Designing a Helical Minibinder for the Transcriptional Regulator MraZ

The chosen site on MraZ, a transcriptional regulator from Nitrospinota, posed a problem of mixed chemistry. A binder had to cover polar strand residues and nonpolar helical side chains while accommodating both positive and negative charges nearby. All structures and outcomes described here were computed, and none was tested by experiment.

Target sequence: MNGFLGTYQTSLDDKGRFNVPVKFRSVLEKECTSQLVMTYMNGYLIVFPQKEWARNKERLQDLDTTNNDDRKKIRKIVSRAVEVEIKSGKLLIPANQRDTAEIDVQGEIVLVGMLESFEIWSKQRWLEAEQDED

The starting design was a 74-residue minibinder: DEEEEQELKMFENTMGLILELIGKPMAKIEKIFEEAAENNGKLSPEQEKKLAKQLRKLIRHMKWLPELIEDFLQ

Predicted complex (target, then binder):
């Protein structure tokens, strides 16, 4: 199975852009797209190729949840989604997404491949999550 | 070239991240062995459990190195 694999640390430039790893760009080239969707998910940002976002959105909308907490989380994920595009190997994290994920311009981030998507974490938040998994 | 330089920097940063994750379990292991040395070289069952936990953390984090290195060498 092909997909986004691996974990990388990089940083944002002064405009909030980061270099997308070559291996992640290769996945997108195979799907012939530079169009992505970025949203916030409980402490980190998650990025999908447009095609995978459409599939995931349909699944979320088909769920009949009676759990109000789960419904609120799903609504926030969908309402916070923004379209983004890789330009010259870089991806911009919009300011609202940076603020929500506690990521500063020029700050350090961790990129985590999740097969059909990848995650963007502030380095500090990612380290706390990894170390708390004791 | 610029792309190669950026990939090298990302590799270096990611190597540093792995080393940072290894540091805490290594320190806890060292402390366990220091306590065992004070107790005639013996580990209690509780200390054995803590040691195994920290060793598993080391293994988990160290498994990333071969993959990261192989990817970079490609």
């Amino acid at each position: 199975m092909n997909g986004f694999l691996g974990t990388y640390q990089t940083s944002l430039d002064d405009k909030g852009r980061f270099n997308v790893p070559v291996k992640f760009r290769s996945v997108l080239e195979k799907e012939c797209t530079s169009q992505l969707v970025m949203t916030y998910m409980n402490g980190y940002l998650i990025v999908f190729p447009q095609k995978e976002w459409a599939r995931n959105k349909e699944r979320l909308q088909d769920l009949d949840t009676t759990n109000n907490d789960d419904r609120k989380k799903i609504r926030k994920i969908v309402s916070r989604a923004v379209e983004v595009e890789i330009k010259s190997g870089k991806l911009l994290i919009p300011a609202n997404q940076r603020d929500t994920a506690e990521i500063d311009v020029q700050g350090e981030i961790v990129l985590v491949g999740m097969l059909e998507s990848f995650e963007i974490w502030s380095k500090q938040r990612w380290l706390e999550a990894e170390q708390d998994e004791d | 070239d610029e792309e190669e330089e950026q990939e090298l920097k990302m590799f270096e940063n990611t190597m540093g991240l792995i080393l940072e994750l290894i540091g805490k379990p290594m320190a806890k292991i060292e402390k366990i062995f220091e306590e065992a040395a004070e107790n005639n070289g013996k580990l209690s069952p509780e200390q054995e459990k803590k040691l195994a936990k920290q060793l598993r953390k080391l293994i988990r984090h160290m498994k990333w190195l071969p993959e990261l290195i192989e990817d970079f060498l490609q």

The binder's first helix laid M10 against target Y8, T10, N19 and P21, and L17 against target Q9, V110, K123, W126 and L127. Its second helix placed W64 on target T7 and W126, and salt bridges involved both helices. A script chose the mutations, and each candidate was compared with the template, the best design up to that point.

The first candidate, K57T, left the modelled interface about the same. Binder K57 had packed against target D134 and formed a salt bridge with it, whereas the short, neutral threonine made no stable contact. That ion pair seemed dispensable, perhaps because binder K28 and K53 also lay near D134. The lysine was retained.

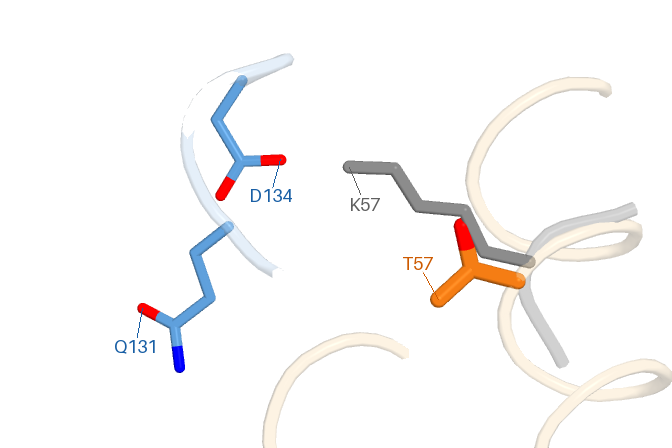
K57T is shown near target Q131 and D134, with the old side chain in gray, the new one in orange and target residues in blue. The close-ups each come from a single predicted structure, whose polar contacts are dashed; the discussion ignores those that don't recur across predictions.

M10V+L17W+K28Y+R60K was computed to be unfavorable and was discarded. It altered both nonpolar contacts at binder M10 and L17, along with the salt bridges from K28 to target D134 and from R60 to target E130. No reliable binding geometry emerged. Valine may have been too short or tryptophan too bulky, but the effects could not be separated.

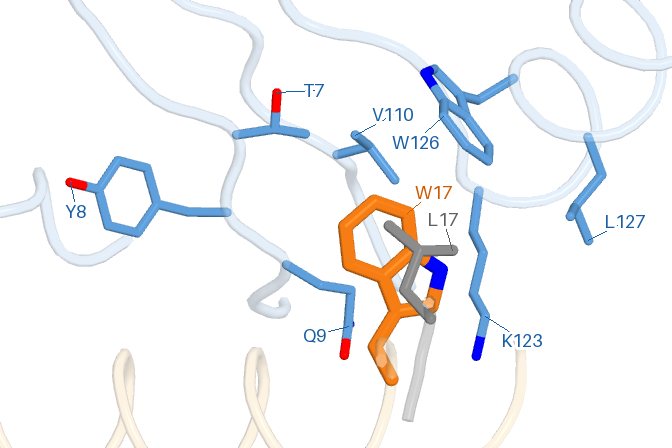
L17W is shown among target Q9, V110, K123, W126 and L127.

With M10Q+E20M, the modelled interface deteriorated, and the template stood. A polar amide replaced the methionine lying on target Y8 and P21, while binder position 20 lost the charge that had paired with target K123. Either could have been costly, and the model could not place this binder with confidence.

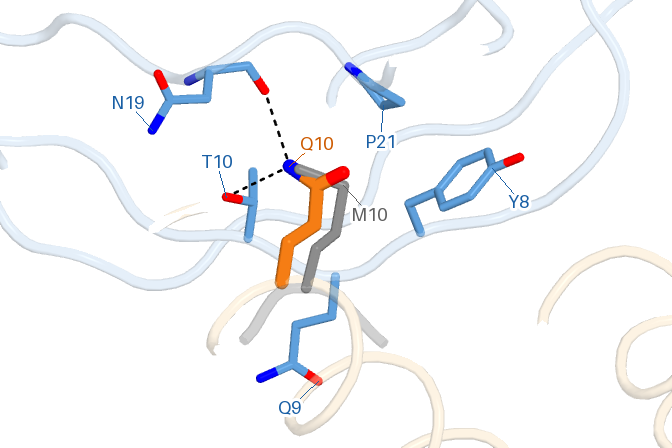
M10Q is shown beside target Y8, T10, N19 and P21.

H61Y made the design far more likely to bind, by the model. Binder H61 had only grazed target E130, but tyrosine packed against it, probably because the longer aromatic side chain spanned the gap. Binder L21 also reached E130, and the salt bridge to target D134 from K28 gave way to one from K53. This candidate became the template.

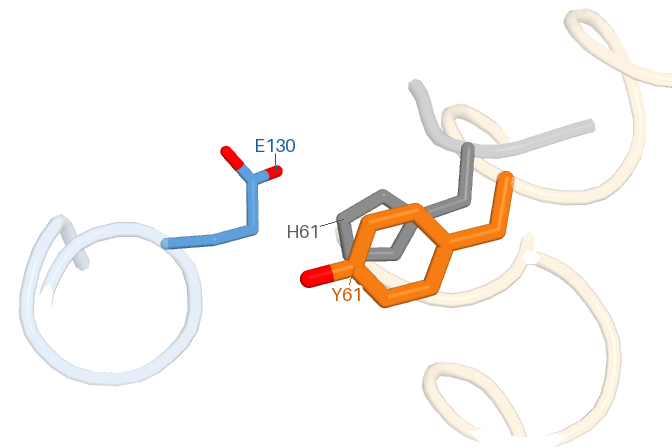
H61Y is shown next to target E130.

N13R+L17Y+E20G+Q74M was expected to hurt greatly and was dropped. Binder N13 had rested on target Q9, and Q74 had scarcely reached target K23. With no dependable placement, the cause remained open. Tyrosine may have crowded the space occupied by L17, and glycine both removed the charge facing target K123 and tends to destabilize helices.

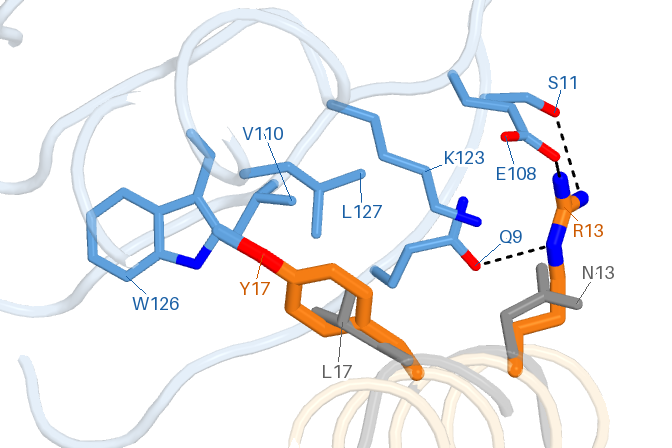
L17Y and N13R are shown near target Q9, S11, V110, K123, W126 and L127.

K53R made no appreciable difference to the prediction and was not adopted. Binder K53 had packed and paired with target D134, while arginine only brushed it. As at position 57, an individual salt bridge to this aspartate appeared to matter little.

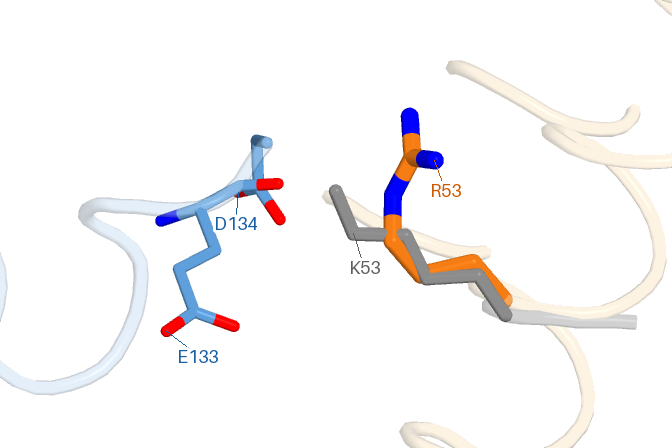
K53R is shown near target E133 and D134.

The modelled interface improved with D1S+N13Q+L19F+K53R, and all four mutations were carried forward. Where binder N13 had packed only on target Q9, glutamine also reached T10 and hydrogen-bonded to S11. Binder positions 1 and 19 made no stable contact before or after, R53 lay loosely near target E133 and D134, and L17 lost its contact with target K123. Since K53R alone had been neutral, the extra reach of glutamine along the strand was the most plausible explanation, although it was never isolated.

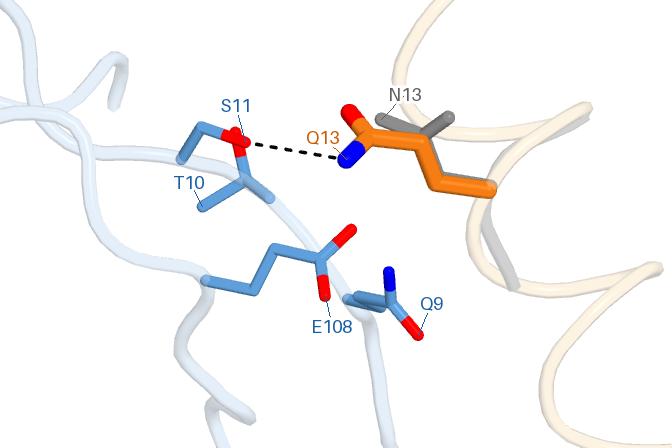
N13Q is shown beside target Q9, T10 and S11.

For K24P, the computed outcome was essentially unchanged, so the template was kept. Binder K24 had packed on target Q131, which proline hardly reached. This contact seemed to contribute little, and the model tolerated even a residue that usually disrupts helices.

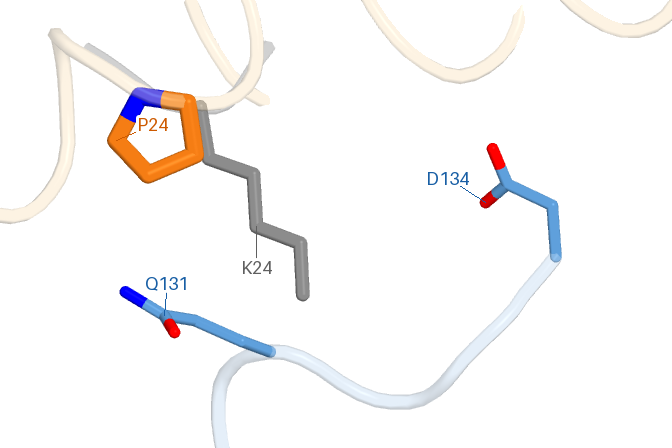
K24P is shown near target Q131 and D134.

E7K+K28E+R60A+D71M was computed to be strongly unfavorable and was rejected. In the template, binder E7 hydrogen-bonded to the backbone of target V22, K28 again paired with target D134, and R60 and D71 paired with target E130 and K23, respectively. The candidate had no trustworthy bound arrangement. Reversing two charges and removing two others probably spoiled the electrostatic match, for instance by setting a glutamate opposite D134.

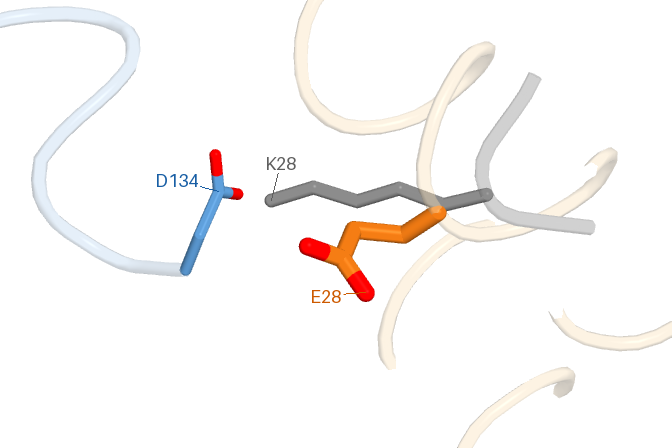
K28E is shown near target D134, with the variant laid onto the earlier design's pose.

W64V left the design less likely to bind, by the model, and the tryptophan stayed. Its indole had packed on target T7 and W126, whereas valine held no lasting contact. Binder Y61 also lost its packing on target E130, and new contacts from L17 to target Q9 and K123 did not compensate. A large ring was apparently needed to reach across this gap.

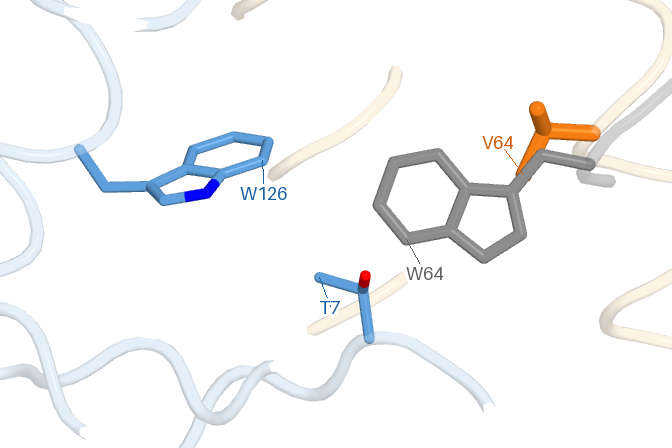
W64V is shown beside target T7 and W126.

The modelled interface deteriorated sharply with M10Q+Q13M+K28H+Y61H, which was set aside. The mutations replaced the binder's methionine on target Y8 and P21, its hydrogen-bonding partner for target S11 and a lysine paired with target D134. They also removed Y61, which by then both packed on and hydrogen-bonded to target E130. No confident placement was found. Undoing H61Y probably contributed, and M10Q had again appeared in an unfavorable combination.

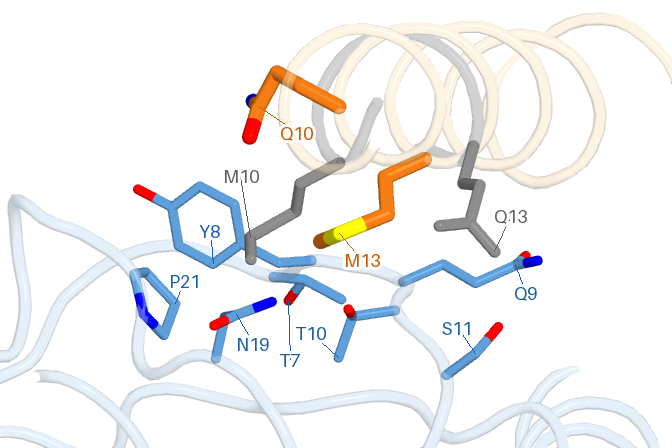
M10Q and Q13M are shown along target Y8, Q9, T10, S11, N19 and P21, with the variant laid onto the earlier design's pose.

Q6Y+E7F+K57Y+Y61I was expected to hurt severely and went no further. Aromatic rings replaced binder side chains that had contacted target N19, V22 and D134, and isoleucine lacked the hydroxyl that Y61 offered to target E130. The model settled on no reliable complex. Lost polar interactions and added bulk were both possible causes.

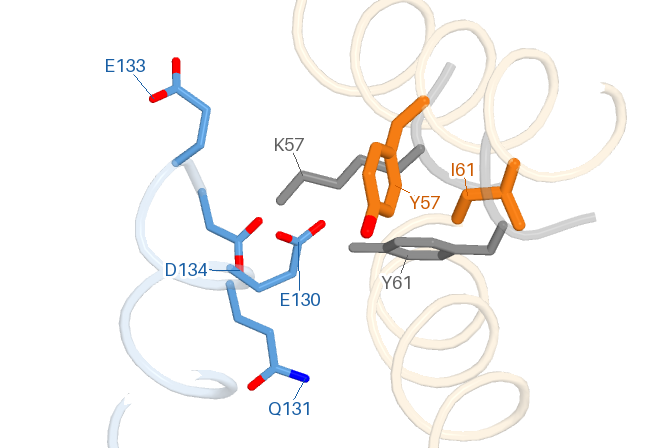
K57Y and Y61I are shown near target E130, Q131, E133 and D134, with the variant laid onto the earlier design's pose.

E7Q+K57R was computed to be roughly neutral and was not retained. Glutamine preserved the packing and backbone hydrogen bond of binder E7 at target V22 and added a bond to the backbone of target V20. Arginine kept the salt bridge to target D134, and binder L68 gained contact with target Y8. Position 7 thus seemed to need hydrogen bonding more than negative charge.

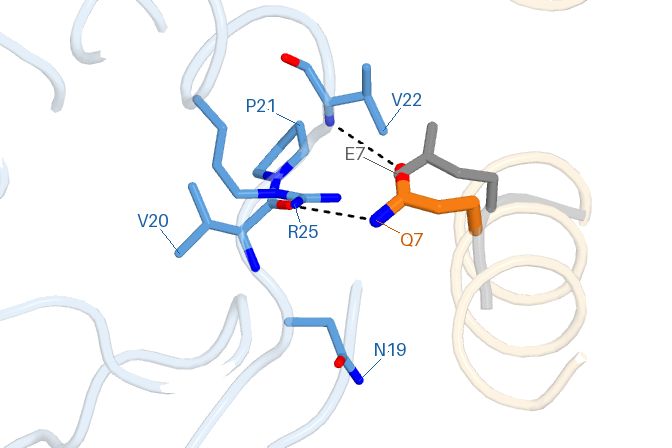
E7Q is shown beside target V20, P21, V22 and R25.

E20D+R60I made binding much less likely, by the model, and the template remained. Binder E20 and R60 had formed salt bridges with target K123 and E130, and the candidate could not be positioned reliably. Aspartate kept the charge but may have fallen short, while isoleucine could not pair with a carboxylate. Neither mutation was tested alone.

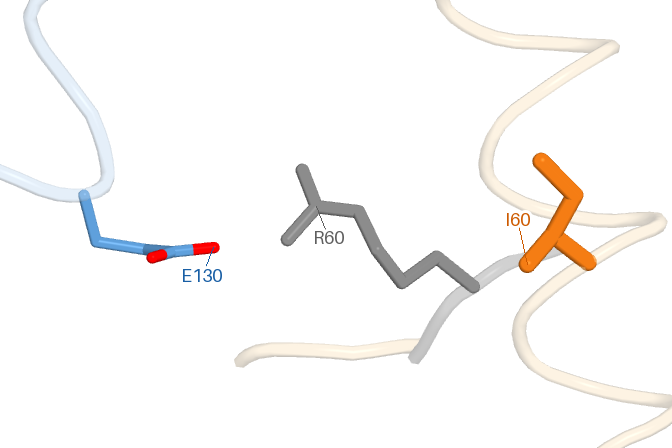
R60I is shown next to target E130, with the variant laid onto the earlier design's pose.

L21A+P66A was expected to help and became the template. Binder L21 had packed on target W126, L127 and E130, while alanine touched only W126, and position 66 made no stable contact in either form. Binder L17 regained target Q9 and K123, and K57 gained a hydrogen bond to the backbone of target E130. The smaller side chain may have let the helices settle, or removing proline may have regularized the second helix, but the credit could not be divided.

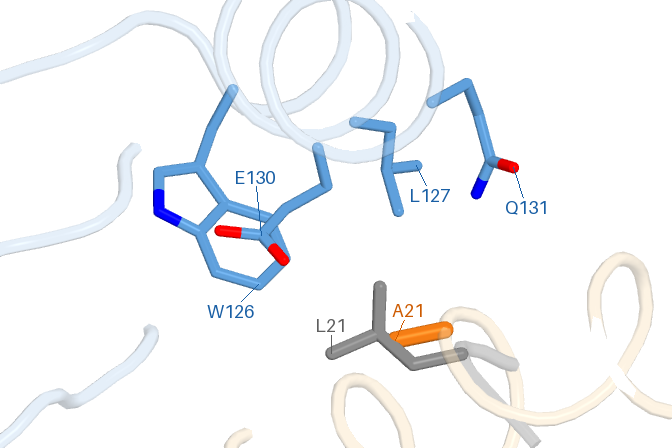
L21A is shown near target W126, L127, E130 and Q131.

K24Y neither improved nor worsened the modelled interface appreciably, and the lysine was kept. Tyrosine packed on target Q131 as binder K24 had done. Together with K24P, this suggested a permissive position.

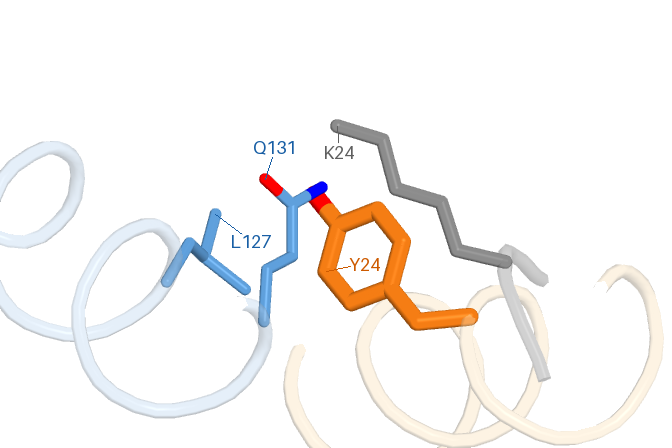
K24Y is shown near target L127 and Q131.

The best design overall carried D1S+N13Q+L19F+L21A+K53R+H61Y+P66A. Its predicted interface was confident, and it was far more likely to bind than the starting design, by the model.

Final sequence: SEEEEQELKMFEQTMGLIFEAIGKPMAKIEKIFEEAAENNGKLSPEQEKKLARQLRKLIRYMKWLAELIEDFLQ

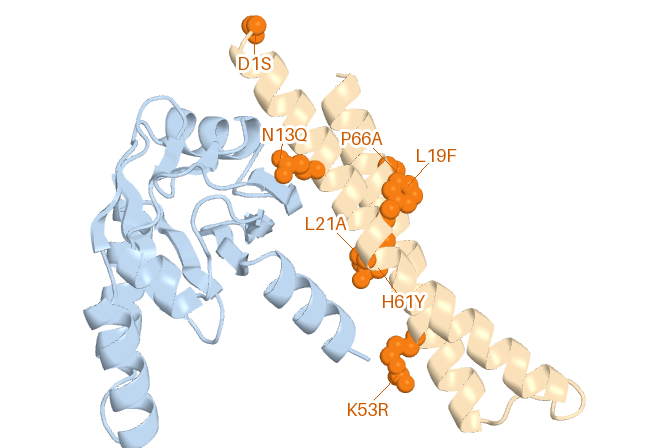
The final complex is shown with the target in pale blue, the binder in pale orange and the side chains that differ from the start as orange spheres.

The predictions most clearly favored two aromatic residues on the binder's second helix, tyrosine at 61 against target E130 and tryptophan at 64 against target T7 and W126. On the first helix, they favored designs with methionine at 10 over target Y8 and P21, leucine at 17 against target V110, W126 and L127, and glutamine at 13 reaching target S11, although that evidence came only from combined mutations. The same caution applied to alanine at 21 and 66, and to keeping glutamate at 20 opposite target K123 and arginine at 60 opposite target E130. Binder position 7 accepted an acid or an amide facing the target backbone, and positions 24, 53 and 57 tolerated change. The predictions argued against a small side chain at 64 and, less directly, against larger rings at 17, a shorter or polar residue at 10, and the loss of several complementary charges at once.